The target is septicolysin, or possibly one domain of it.

Target sequence: MKLAEALLLRSDMQTKLASLQQRINSNILVQEGDTPSEDPNQLIQEASAVNRELHDLIQRIHATNAQAAASNGKKLLELIIERDALTSQHRILQQAIDNSRRENGRYSSSEIRWIKTISVADIQKQADDISKQLRQNNLEIQASNWQVDLI

Starting binder sequence: QSEEEEDEAYQKIFKDMLEYFKRKVKRARKSGGSKEKIERIFRLFERAVKKFLKLFDKDLAKLLKDLYKNFSKKLKNQ

The two are predicted to dock like this:
């Protein structure tokens, strides 16, 4: 199966496991005289099987990410790390921009105003450049996910 | 690179995804796959396309979504 398929199946199994947990929680304790709508023992057995399959899939995904090469010659793991680094840097800059727009209507007792200590326009330009790099990086990851087979 | 070059590269990936989807449905039908198995393939690729279309602006995403719906409908009726 393609790596992109495996990533979607992982998400499906995570969602199924969360649903099974919620069904266990709803049936494990009932008021005296009531019967649970579903058997918690059967739900736990099903959840345990899904959990084993999920973690086998996760192991194969990690092995594939570590071994596979993208069309540009980089390893897929390198592209994923680059994405995470770019995403983190974008968040750093965006938080700085958001805090430069802080609506603090409270002045000190002397009516001292808040001032910006760096060029917000320059930070915005850097954040925009990172967004462009993320789009290019995401293109390479998506291309690889649909070309690479899960090992 | 230019925005047009990036859009062409993304559209190529989209076409490759749809061809893989078609091959996967055809193999499942030829191997005597259950209706449930084939329906799971369709649901998986619906989600794949939905996630992929988030990479485009609203107008291009709508165009590609309509192309996918026509492609999926034809494939379902085969």

All structures and binding effects here are model predictions, so experiments could show otherwise.

With the starting design as the template, Ala48Ile in the binder's second helix is predicted to bind far worse. Alanine rests against target Trp146, and isoleucine keeps that contact while also reaching target Leu8. Across the binder, however, Ile13 loses its packing on target Leu139, and Lys24 its packing on target Glu5. The branched side chain probably needs more room than this spot offers.

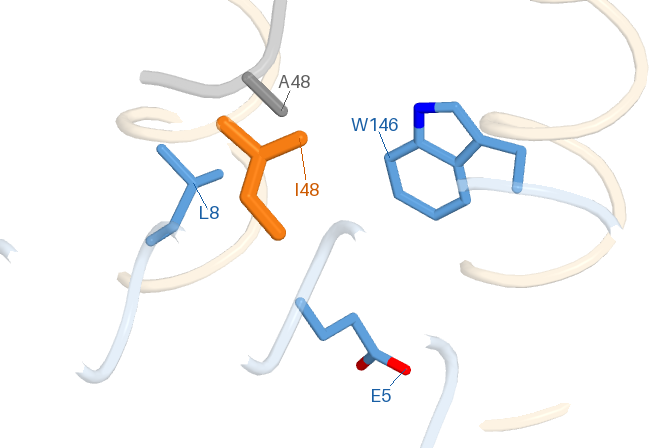
Ala48Ile beside target Glu5, Leu8 and Trp146, with the old side chain in gray, the new one in orange and target residues in blue. Here and below, any dashes link polar atoms that lie close in one sampled model; a bond that most other predictions lack is treated as absent in the text.

Gln1Ser, at the binder's N-terminus, leaves predicted binding about the same. Glutamine only grazes target Gln136, and serine has no lasting contact with the target, so there seems little to lose. The template is unchanged.

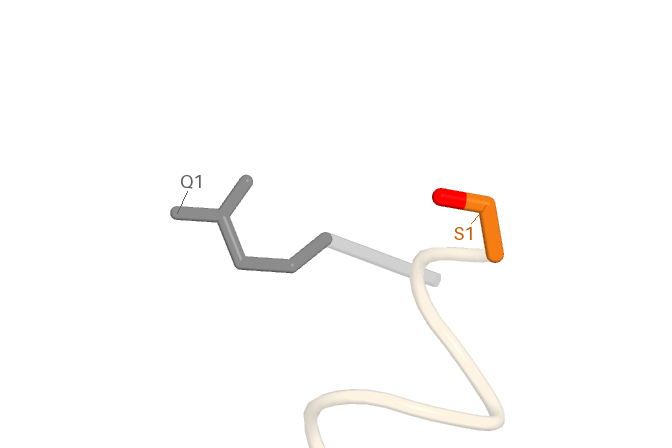
Gln1Ser, with the old binder overlaid on the new pose and no target residue near enough to draw.

The Ala48Met variant is predicted to bind much worse than the template. Methionine spreads beyond target Trp146 to Ala4, Glu5 and Leu8, but binder Ala9 and Tyr10 lose contacts with target Leu139. Both a branched and a flexible replacement thus add local contacts while disturbing the first helix, which suggests that alanine's small size lets the binder seat properly. Ala48 stays.

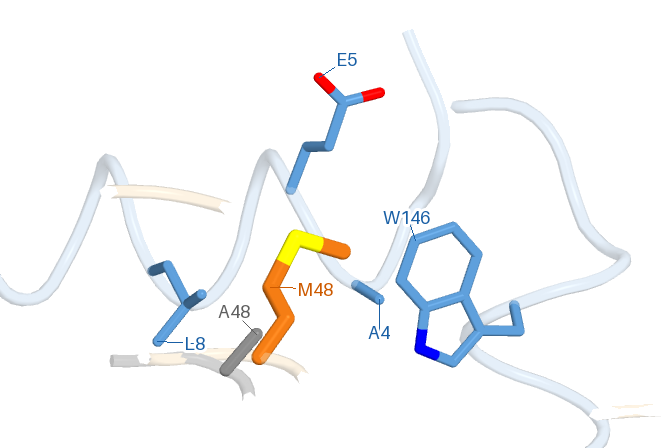
Ala48Met with target Ala4, Glu5, Leu8 and Trp146.

Tyr20Gln, in the binder's first helix, is predicted to bind far worse. The tyrosine lies against target Lys2, Glu5 and Trp146 and hydrogen bonds to Glu5. The variant has no reliably placed complex, so glutamine's contacts cannot be described. A broad ring with a polar tip plausibly suits this mix of charged and aromatic neighbors, and the template retains it.

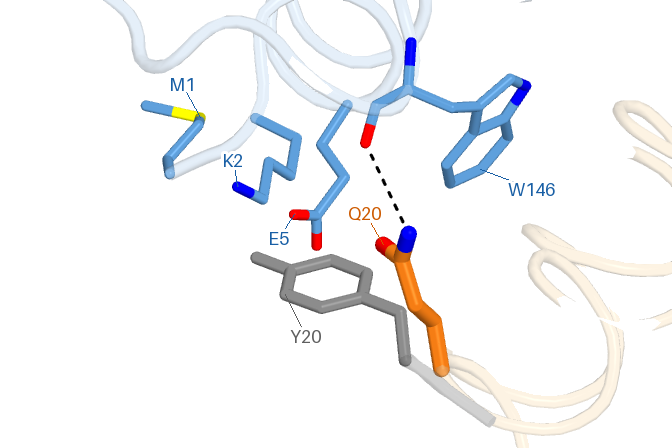
Tyr20Gln with target Met1, Lys2, Glu5 and Trp146.

Met17Ile, also in the first helix, is predicted to bind better. Both side chains pack against target Trp146, so the contacts alone do not explain the gain. Isoleucine is less flexible and may present a better-fitting nonpolar surface to the indole ring. This variant becomes the template.

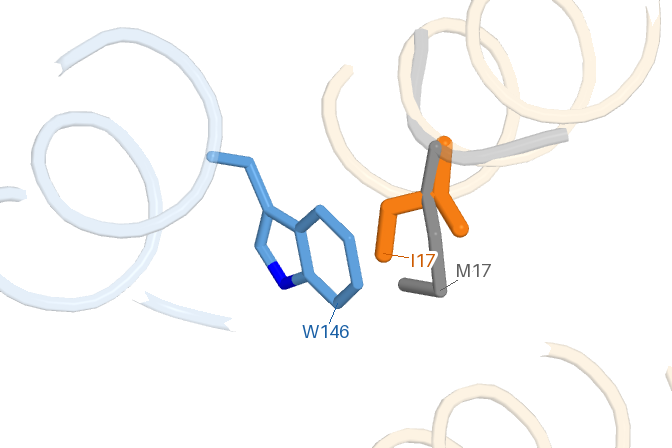
Met17Ile next to target Trp146.

For Tyr10Phe, the prediction is essentially unchanged. The binder's tyrosine packs on target Leu139 and hydrogen bonds to the backbone of Arg135 and Leu139, whereas phenylalanine lacks the hydroxyl and only brushes Leu139. Binder Phe45 also leaves target Trp146. New contacts may compensate: binder Glu6 meets target Leu139, Asp16 bonds to target Gln147, and Tyr20 bonds to the backbone of target Lys2. Tyr10 is kept.

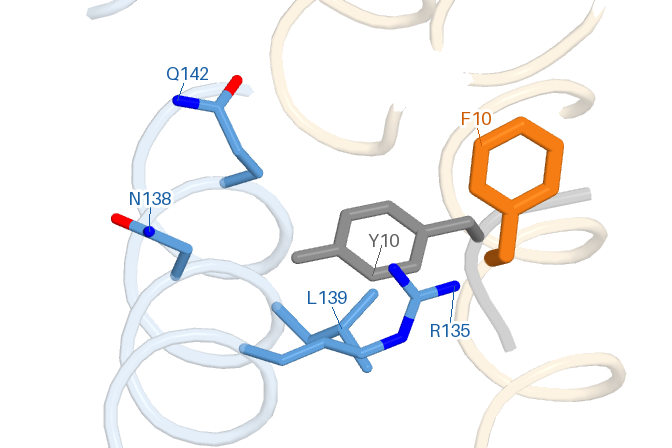
Tyr10Phe with target Arg135, Asn138, Leu139 and Gln142.

With Ile17Gln, the binder is predicted to bind much worse. Glutamine still touches target Trp146, but binder Ala9 and Tyr10 lose contacts with target Leu139. Burying a polar amide against the indole is likely costly, consistent with methionine and isoleucine both doing better here. The template keeps Ile17.

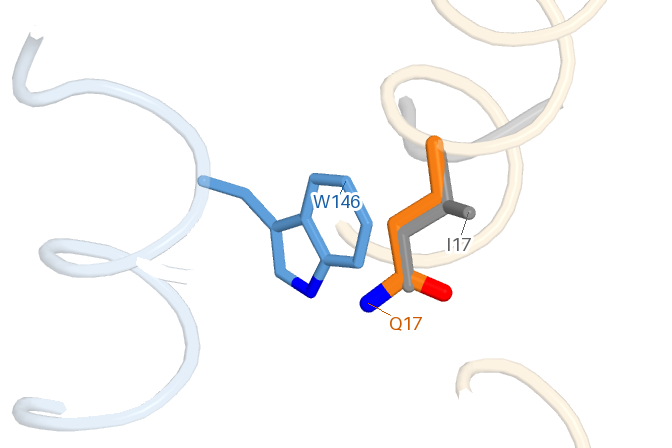
Ile17Gln next to target Trp146.

Ala9Gly makes no appreciable difference to predicted binding. Removing this methyl group from the first helix reduces packing on target Leu139 to a slight touch. Binder Glu6 gains a hydrogen bond to target Gln136, while binder Arg47 loses one to the backbone of target Leu8. The methyl appears to be a minor contributor, and the mutation is not adopted.

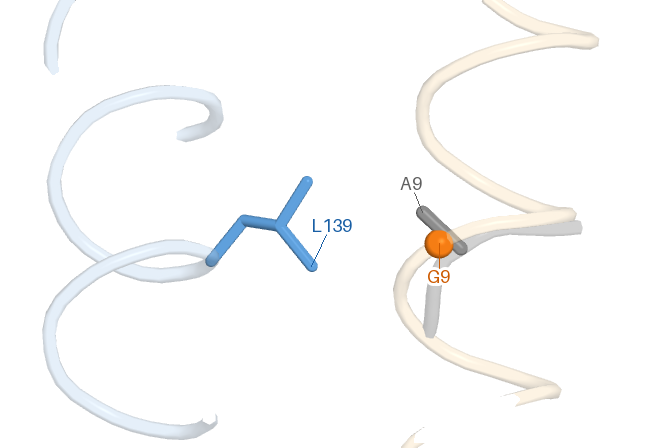
Ala9Gly next to target Leu139.

Lys51Asn, in the second helix, is predicted to bind worse. Lysine has only marginal contact with target Leu8, while asparagine packs against it, and binder Phe21 replaces Phe45 on target Trp146. These contacts offer no clear explanation. Asparagine's low helix propensity, or its amide lying against a leucine, could be responsible. Lys51 remains.

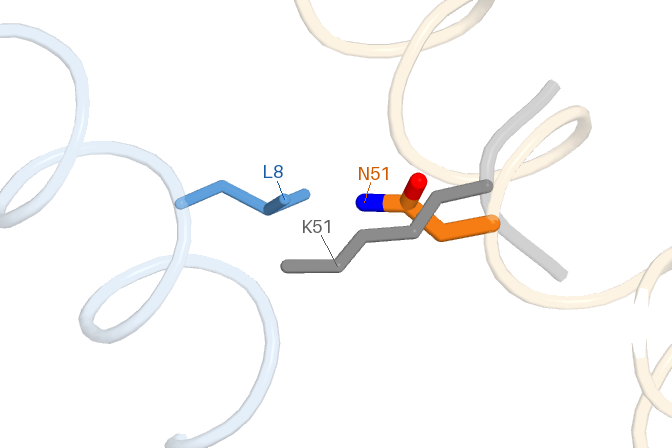
Lys51Asn next to target Leu8.

The Glu6Trp variant, altered near the start of the first helix, is predicted to bind about as well as the template. Glutamate forms a salt bridge with target Arg135. Tryptophan instead lies along target Lys132 and Arg135 and hydrogen bonds to Gln136. The new contacts seem to make up for the lost charge pair without exceeding it, and the variant is set aside.

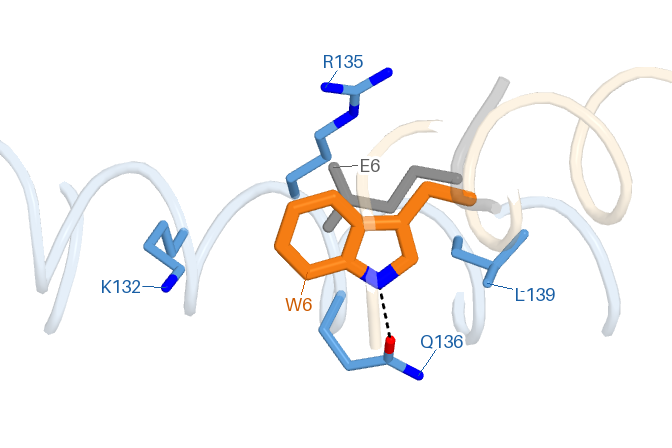
Glu6Trp with target Lys132, Arg135, Gln136 and Leu139.

Ser2Asp, in the binder's N-terminal loop, has no real effect on predicted binding. Serine has no stable partner, while aspartate packs against target Lys132 and forms a salt bridge with it. A charge pair on a loose terminus may gain little over contact with water. The template keeps Ser2.

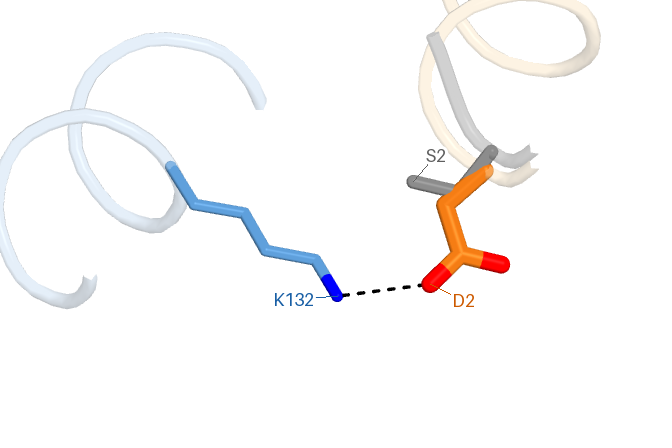
Ser2Asp next to target Lys132.

The second-helix variant Arg47Met is predicted to bind better. Arginine forms a salt bridge with target Asp12 and a hydrogen bond to the backbone of Leu8. Methionine gives up both and packs along target Leu8, Ser11 and Asp12, a stretch of helix that may prefer nonpolar cover.

Other contacts shift too. Binder Arg43 moves against target Asp12, Tyr20 bonds to the backbone of target Lys2, Phe21 takes over from Phe45 on target Trp146, and Leu55 leaves target Gln142. The benefit may therefore extend beyond the methionine's own contacts. The mutation joins Met17Ile in the template.

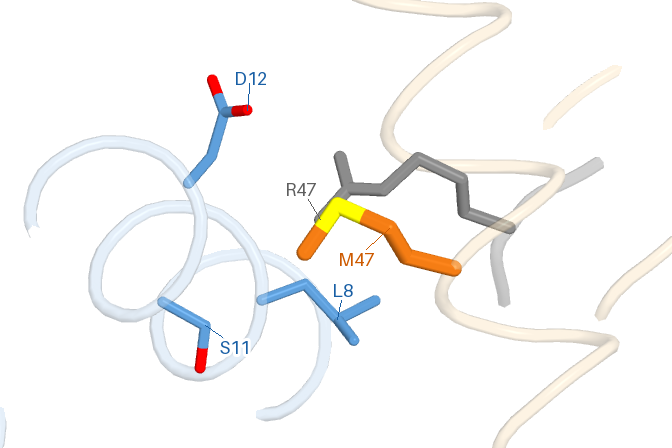
Arg47Met with target Leu8, Ser11 and Asp12.

Ile13Val is predicted to bind worse. In this template, the first-helix isoleucine spans target Gln142 and Ala143, but valine, one carbon shorter, reaches only Ala143. Binder Tyr10 also loses a hydrogen bond to target Asn138. Isoleucine's extra length seems necessary to fill this space, so it stays.

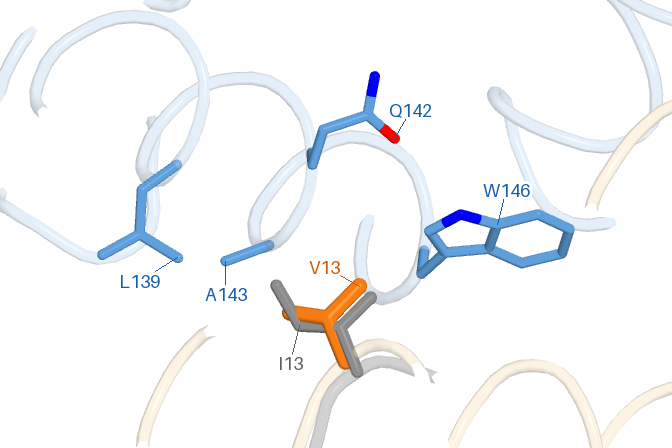
Ile13Val with target Leu139, Gln142, Ala143 and Trp146.

With Glu6Ile, the design is predicted to bind better. Isoleucine preserves glutamate's packing on target Arg135, and although it cannot form the salt bridge, binder Glu3 now supplies one. The arginine thus has a nonpolar neighbor and still has a charged partner, which may explain the gain. Tryptophan brought no benefit on the earlier template, so hydrophobicity alone is probably not enough. This variant is the new template.

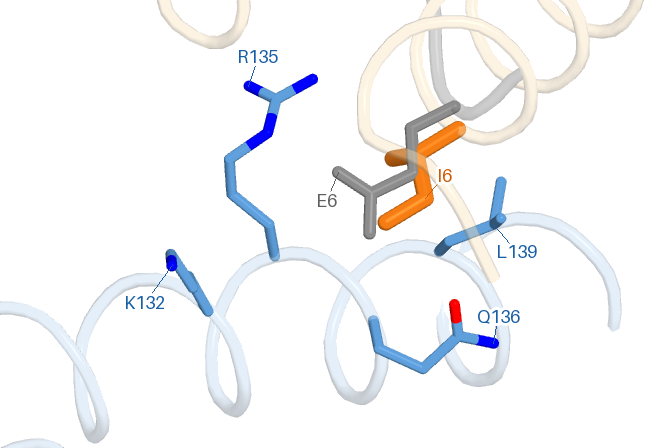
Glu6Ile with target Lys132, Arg135, Gln136 and Leu139.

After Glu3Asp, predicted binding stays level. The shorter acid in the binder's first helix keeps the salt bridge with target Arg135, although binder Tyr10 stops packing on that residue. Either side-chain length appears to serve, and Glu3 is retained.

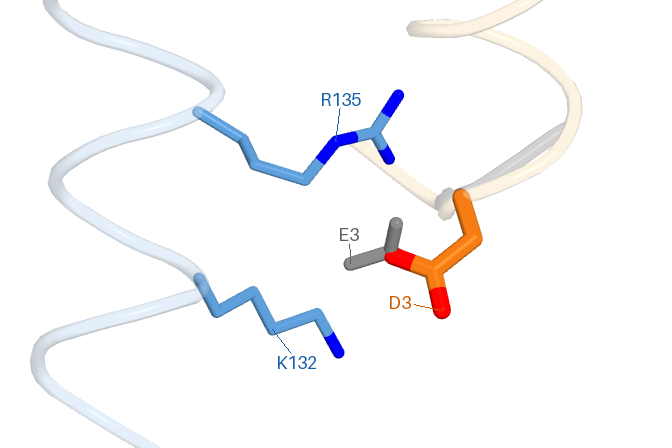
Glu3Asp with target Lys132 and Arg135.

Tyr10Phe, made on the current template, is again predicted to bind about the same. Tyrosine packs on target Arg135 and Leu139 and hydrogen bonds to their backbone and to Asn138. Phenylalanine loses those bonds but packs against Arg135, Asn138 and Leu139. The hydroxyl therefore seems dispensable in both backgrounds, and the template is left as it is.

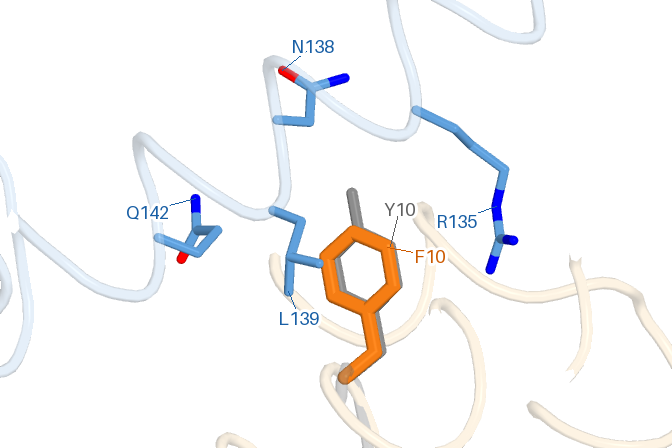
Tyr10Phe with target Arg135, Asn138, Leu139 and Gln142.

The best design carries Glu6Ile, Met17Ile and Arg47Met. It has a confidently modelled interface and is predicted to bind far better than the starting design.

Final binder sequence: QSEEEIDEAYQKIFKDILEYFKRKVKRARKSGGSKEKIERIFRLFEMAVKKFLKLFDKDLAKLLKDLYKNFSKKLKNQ

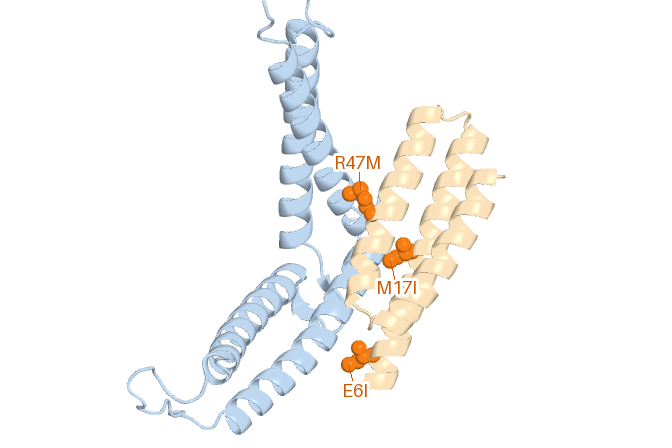
The whole final complex, with the target in pale blue, the binder in pale orange and side chains that differ from the start as orange spheres.

The predictions favor a binder that surrounds target Trp146 with closely fitted side chains. On the binder, that means isoleucine at 17, a small alanine at 48, and tyrosine at 20, which also engages target Lys2 and Glu5. Bulk at 48 and glutamine at 17 or 20 bring the largest predicted losses and are the main things to avoid.

On either side of that center, the predictions favor isoleucine over valine at binder position 13, against target Gln142 and Ala143, and methionine over arginine at 47, along target Leu8, Ser11 and Asp12. Target Arg135 is best served by isoleucine at binder position 6, with an acid of either length at 3. Binder position 10 accepts tyrosine or phenylalanine, while 51 does better with lysine than asparagine. The changes tried at binder positions 1, 2 and 9 matter little.

Additional contacts are not a dependable guide on this surface. Each predicted improvement comes from a medium-sized nonpolar side chain, and where one displaces a salt bridge, another binder residue pairs with the target's charge in the final model: Glu3 with target Arg135, and Arg43 with target Asp12.